The target is bleomycin resistance protein.

Target sequence: MSKLVAARQVLAVKDLAVSVAFYRDGLGFSIDFASEDWCFLSRDGVQLMLGHCPNALPAAQIGDHAYFAYIEVEAVDDLHAELCARGLAALPPPEDKPWGMREFMLSTPDGHRIVFGQETDAA

Starting nanobody binder, numbered sequentially along the chain: EVQLVESGGGLVQPGGSLRLSCAASGFTIDNDTFIGWVRRAPGKGEELVAYLIGPNYFTWYADSVKGRFTISADISKNTAYLQMNSLRVEDTAVYYCARLTFDEDVKVFADYWGQGTLVTVSS

Folding the sequences together gives this model.
């Protein structure tokens, strides 16, 4: 009997060391595995695989609506405060959206966009 | 060829301020830049003091300096800075600008160093 077990985001990054530092120290991820060309990271139930691709086009060049993750969060305002305290620059505060989420967005050095969102009670 | 040239060290009283500069050549400070400051106090090992990932993405500080030191960069001048406020005697050290990377064990190390600039904090 076959079973889907889990999913992991797979991201092309230009400089593996830069991206690992950003996710580990900036976003609070832990390193699960590292090699010359790969680093796997996780935080709670969110899992990432960073692949070293020095010649890949930046993710931001894909255009509008090209973001790699919408991450559901408990206590999104606490997460925002944590990330600011860790050192993320100019992080816009969470805002309530018409679709029933309170969320904020960030961009990574590789141009990946991440939205962190929490369901509002008004939804 | 990568070169990092520090300046701005000197003698200052406790509670004073200094601003260190690190002029980079042989590479461009940009979104992929992993650059920081390492200090070596007399008779002690190296301490990573602060680093940044791209001028506008992420800054990190050692607990010993958090709240007192600020790292930044000016892309137009290809220069990184360390603003040191509320200096203490224990901040006395040679400060090195370093371009950083991770080794295969995911340990931060410098692949390029400057010559260092001496900061002495004493009354």

All structures and binding outcomes here are computed predictions, and none has been measured.

Q: Is the Y57I variant predicted to bind better, worse or the same as the starting design, our first template?

A: Better, and it becomes the template. In the binder's CDR2 loop, Tyr57 rests against target Thr108 and Pro109. Ile57 keeps the Pro109 contact and a backbone hydrogen bond to target Ala89, but trades Thr108 for target Phe22, which binder Phe58 stops touching. A compact, branched side chain may fit this nonpolar spot better than a ring.

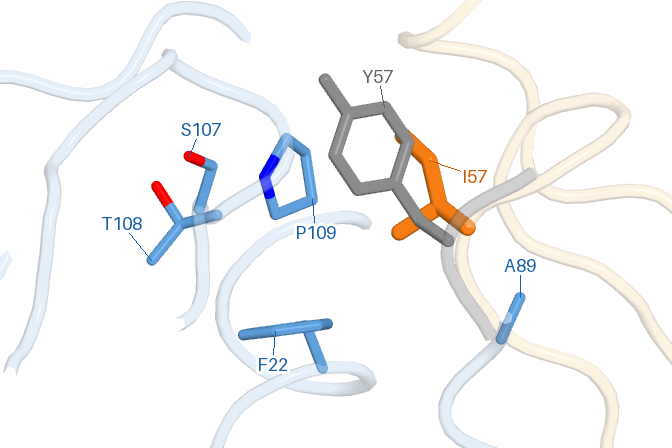
Y57I beside target Phe22, Ala89, Thr108 and Pro109, with the old side chain gray, the new one orange and target residues blue. The close-ups each come from a single predicted structure, whose polar contacts are dashed; the text goes by what most predictions agree on, which may be fewer bonds.

Q: Does V106I make the binder stick better in the predictions?

A: No, predicted binding stays roughly where it was, so Val106 stays. This CDR3 valine touches target Ile31 and has a backbone hydrogen bond to target Arg24. Isoleucine also reaches target Ala34, but that bond goes, as do the contacts of binder Phe58 with target Arg86 and binder Phe102 with Arg24. Gains and losses may cancel.

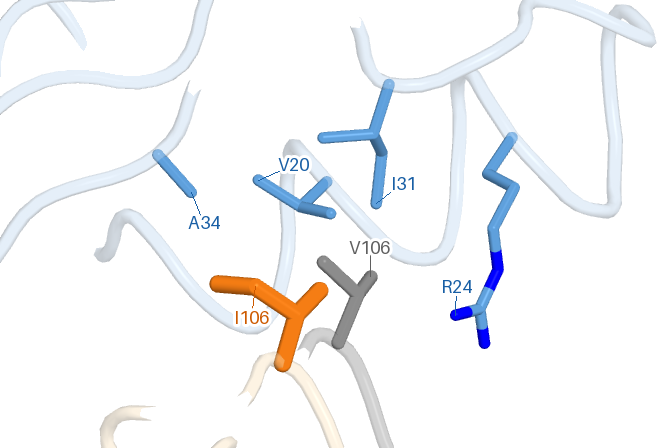
V106I with target Val20, Arg24, Ile31 and Ala34.

Q: Would N31D count as an affinity-maturing swap in the model?

A: No, computed affinity stays flat, and the template is unchanged. Asn31 in CDR1 only grazes target Val18 and Pro109, and aspartate grazes Pro109 alone. Binder Phe58 also loses target Arg86. Position 31 seems too peripheral for the new charge to matter.

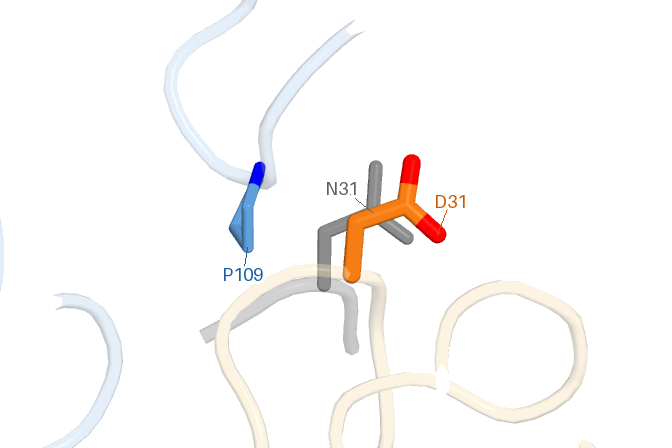
N31D next to target Pro109.

Q: Is T59V predicted to damage the interface?

A: No, modelled binding holds, though the swap is not kept. Binder Thr59 in CDR2 hydrogen-bonds to target Gly87, backbone to backbone. Valine preserves this bond, which needs no side-chain hydroxyl, and adds some packing against Gly87 without evident benefit.

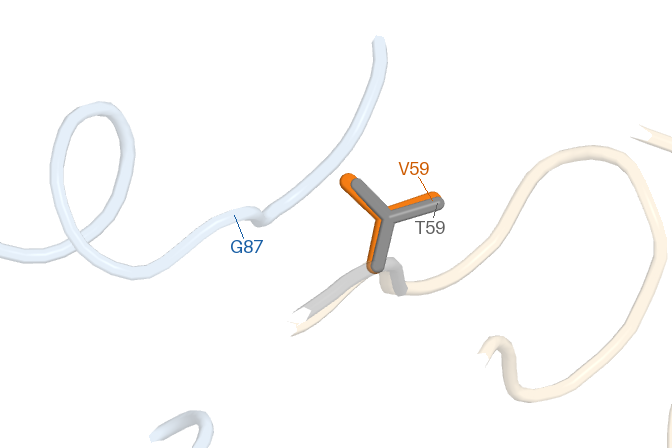
T59V next to target Gly87.

Q: What would you expect if V106R were applied to the binder?

A: Expect roughly unchanged binding, so the template keeps valine. Arginine retains the backbone hydrogen bond to target Arg24 and the contact with target Ile31, and extends to Ala34. Tolerance of such a long, charged side chain suggests room and access to water here.

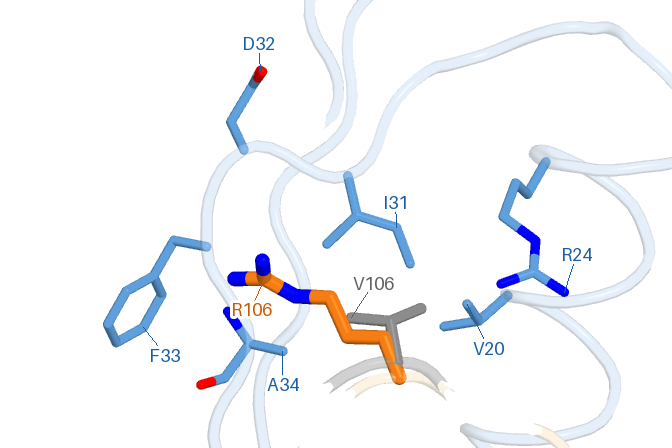
V106R with target Val20, Arg24 and the stretch from Ile31 to Ala34.

Q: Does I53W come out better, worse or the same as the template for predicted binding?

A: Far worse, and it is dropped. Ile53 in CDR2 nestles among target Val18, Ala21, Phe22 and Pro109, where a helix meets a loop. With tryptophan, the binder cannot be placed reliably on the target, so there are no new contacts to read. The double ring is probably too big for this space.

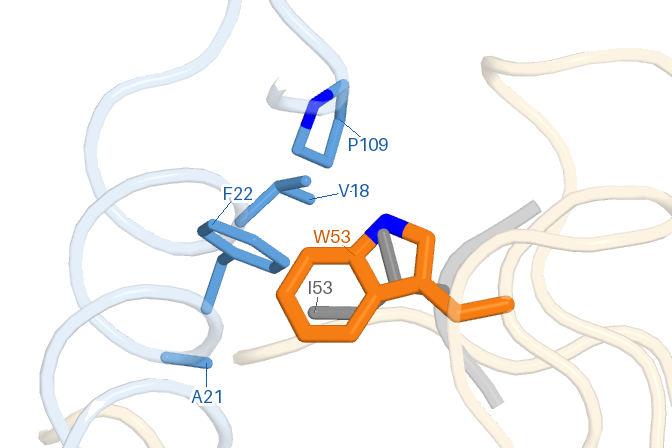
I53W among target Val18, Ala21, Phe22 and Pro109.

Q: Is D32N expected to make the binder stick better?

A: Yes, it improves predicted binding and joins Y57I in the template. Asp32 in CDR1 forms a salt bridge with target Lys14, but also lies near the negative charge of target Asp110. Neutral Asn32 gives up the bridge and hydrogen-bonds to the backbone of target Pro109, while binder Glu104 picks up target Ser35. The new bond and relief from repulsion plausibly outweigh the lost bridge, so judge a charge by all its neighbors.

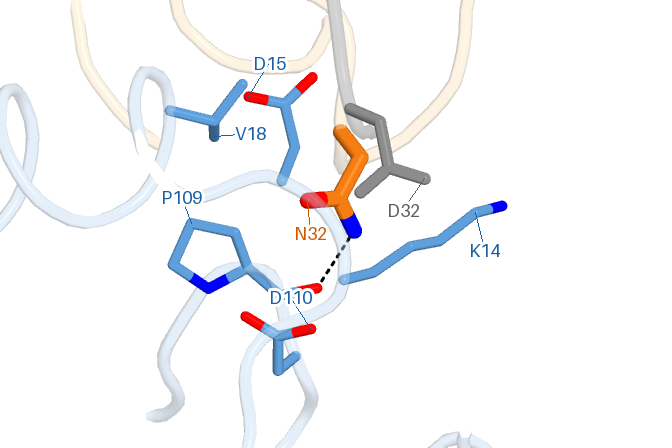
D32N with target Lys14, Asp15, Val18, Pro109 and Asp110.

Q: Would F58D mature the binder's computed affinity?

A: No, it severely erodes predicted affinity, and Phe58 stays. This CDR2 ring lies across target Asp25 and Gly26 as well as Arg86, Gly87 and Leu88. The aspartate variant has no dependable bound arrangement. Removing a broad packing surface and putting a negative charge near Asp25 could both contribute.

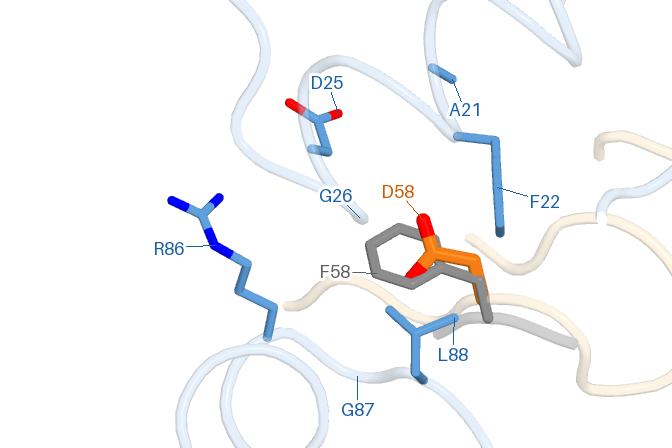
F58D laid onto the earlier design's pose, with target Asp25, Gly26, Arg86, Gly87 and Leu88.

Q: Does T101L damage the modelled interface?

A: Yes, predicted binding suffers badly, and the swap is discarded. Thr101 in CDR3 only brushes target Ala17, and leucine does the same. Binder Glu104 loses target Ser35, but the contacts do not explain so large a drop. One possibility is that threonine helps shape the loop.

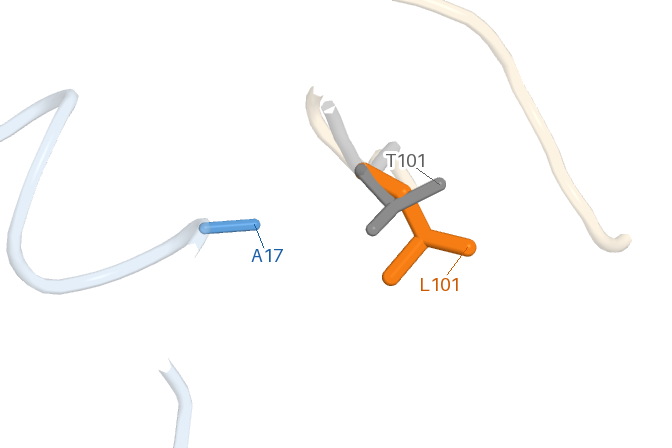
T101L next to target Ala17.

Q: What should we expect from putting I53Q into the template?

A: Expect much weaker binding, so Ile53 remains. In this template the isoleucine sits against target Ala21, Phe22 and Pro109, whereas the glutamine variant finds no convincing placement. Burying a polar amide there is probably costly. Together with the tryptophan trial, this suggests that both size and nonpolar character matter.

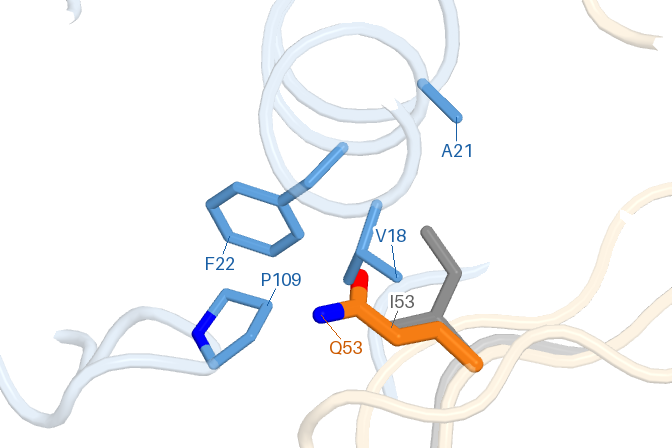
I53Q laid onto the earlier design's pose, with target Val18, Ala21, Phe22 and Pro109.

Q: Is Y51R better, worse or the same as the template in predicted binding?

A: Far worse, and Tyr51 is retained. This CDR2 tyrosine leans on target Ala21 and hydrogen-bonds to target Asp25. Arginine makes a salt bridge with Asp25 but gives up Ala21. Binder Phe34 also loses target Ala17 and Val18, and binder Phe58 loses target Arg86. The charge pair apparently cannot replace the ring and the packing around it.

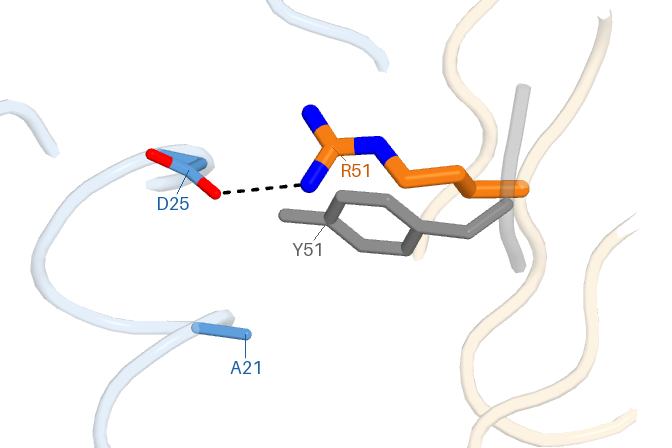
Y51R with target Ala21 and Asp25.

Q: Does E104V give the binder a better predicted grip?

A: No, modelled binding stays about level, and the template stands. Glu104 in CDR3 touches target Ser35, while valine only skims target Ala34, Ser35 and Glu36. Elsewhere, binder Asn31 settles against target Pro109. The glutamate's charge and contact appear dispensable.

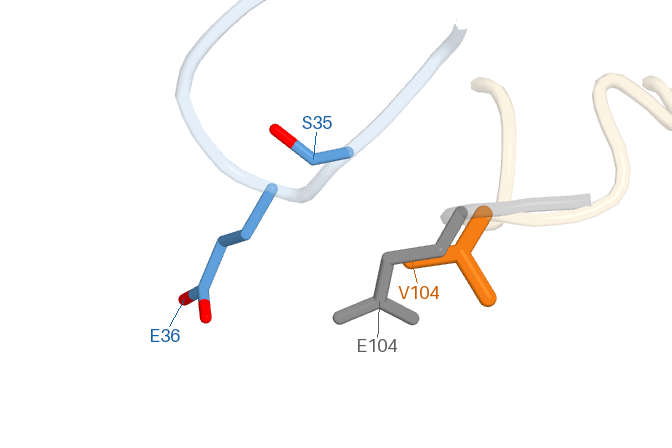
E104V with target Ser35 and Glu36.

Q: Would the predictions class Y51H as affinity-maturing?

A: No, computed affinity erodes sharply, and the swap is left out. Histidine loses the tyrosine's contacts with target Ala21 and Asp25 and makes no steady ones of its own. Binder Phe34 again loses target Ala17 and Val18, and binder Trp60 parts from Asp25. The shorter ring probably cannot reach far enough to do tyrosine's job.

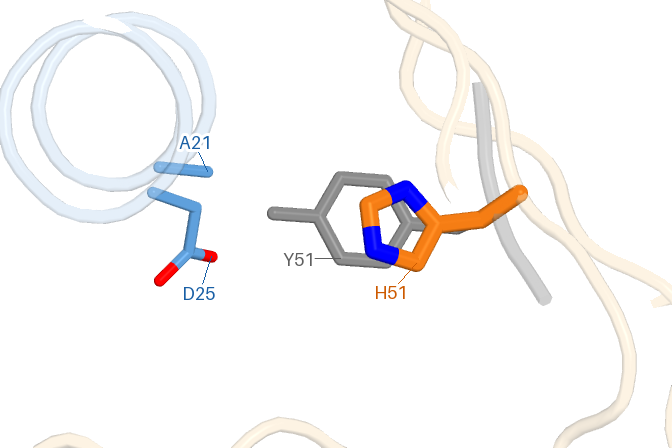
Y51H with target Ala21 and Asp25.

Q: Is F102Y expected to harm the interface?

A: No, predicted binding holds, and the template stays as it is. Phe102 in CDR3 lies along the target helix at Val20, Ala21 and Arg24, whereas tyrosine touches Ala17 instead. Binder Trp60 loses target Asp25, and binder Glu104 loses target Ser35. So much change with so little effect suggests that the original ring contacts are not essential.

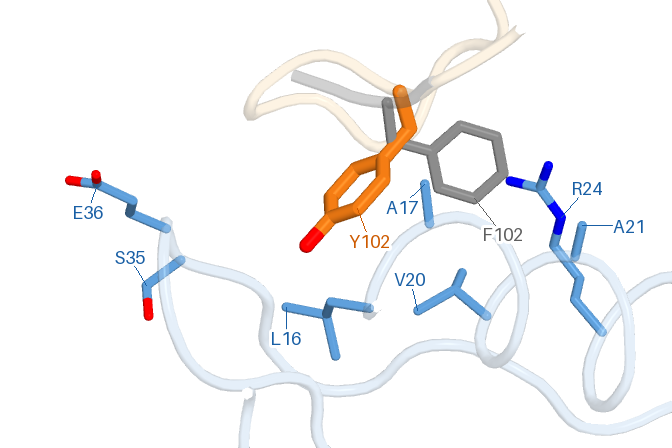
F102Y with target Ala17, Val20, Ala21, Arg24 and Ser35.

Q: What would you expect if the binder carried F102L?

A: Expect stronger binding, and the swap enters the template. Leucine keeps the phenylalanine's contact with target Val20 and exchanges Ala21 and Arg24 for Ala17. Binder Phe58 regains target Phe22, while binder Phe34, Tyr51 and Glu104 lose target Ala17, Ala21 and Ser35, respectively. The smaller side chain may let the binder seat better on the helix, though the contacts alone do not settle this.

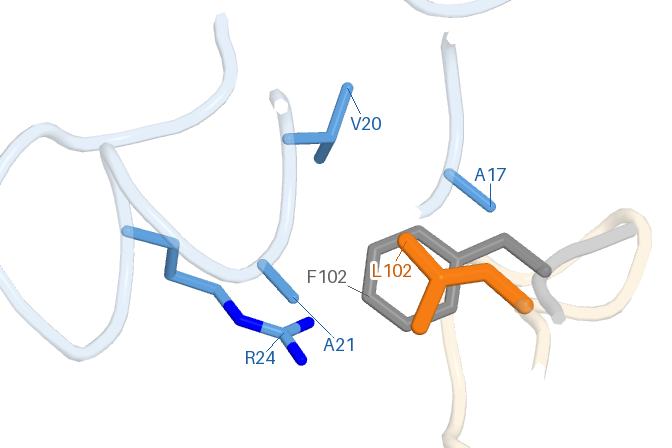
F102L with target Ala17, Val20, Ala21 and Arg24.

Q: Is the T59D variant predicted to bind better, worse or the same as the template?

A: About the same, so Thr59 stays. Aspartate makes the same backbone hydrogen bond with target Gly87 as threonine and valine. With polar, nonpolar and charged residues faring alike, the main chain seems to do the work.

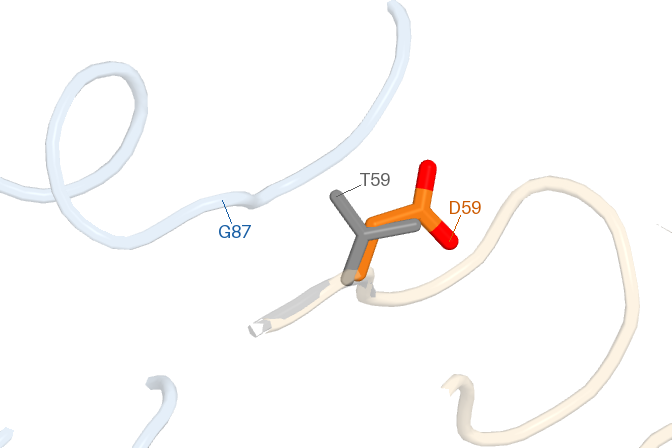
T59D next to target Gly87.

The best design overall carries Y57I, D32N and F102L. It is predicted to bind far better than the start, with a confidently modelled interface.

Final sequence: EVQLVESGGGLVQPGGSLRLSCAASGFTIDNNTFIGWVRRAPGKGEELVAYLIGPNIFTWYADSVKGRFTISADISKNTAYLQMNSLRVEDTAVYYCARLTLDEDVKVFADYWGQGTLVTVSS

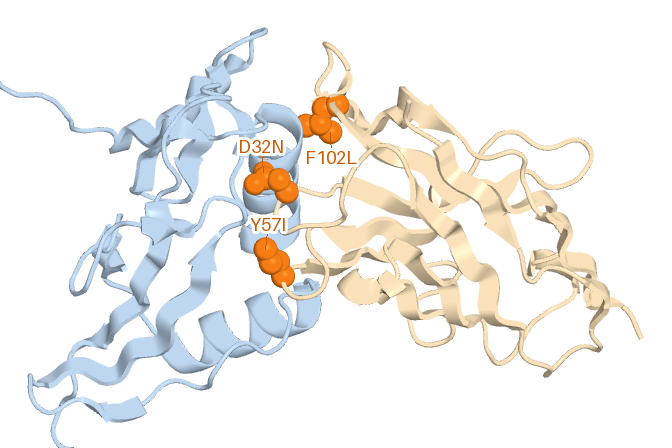
The whole final complex, with the target pale blue, the binder pale orange and the side chains changed by D32N, Y57I and F102L as orange spheres.

What does this target want from a binder? The predictions favor a close-fitting, largely nonpolar CDR2 over target Ala21, Phe22 and the neighboring loops. On the binder, that means isoleucine at 53 and 57, a phenylalanine ring at 58, and tyrosine at 51 to hydrogen-bond with target Asp25. The backbones of binder residues 57 and 59 pair with target Ala89 and Gly87.

Around that core, the favored design has binder Phe34 against target Val18 and Ala21, a neutral hydrogen-bond donor at 32 for the backbone of target Pro109, and leucine in place of an aromatic ring at 102. Binder positions 31, 59, 104 and 106 tolerate the swaps tried, without predicted gain.

The predictions argue against a bulky or polar residue at binder position 53, aspartate at 32 or 58, and arginine or histidine at 51, even when a salt bridge is on offer. They also favor keeping binder Thr101 over leucine, although it hardly meets the target.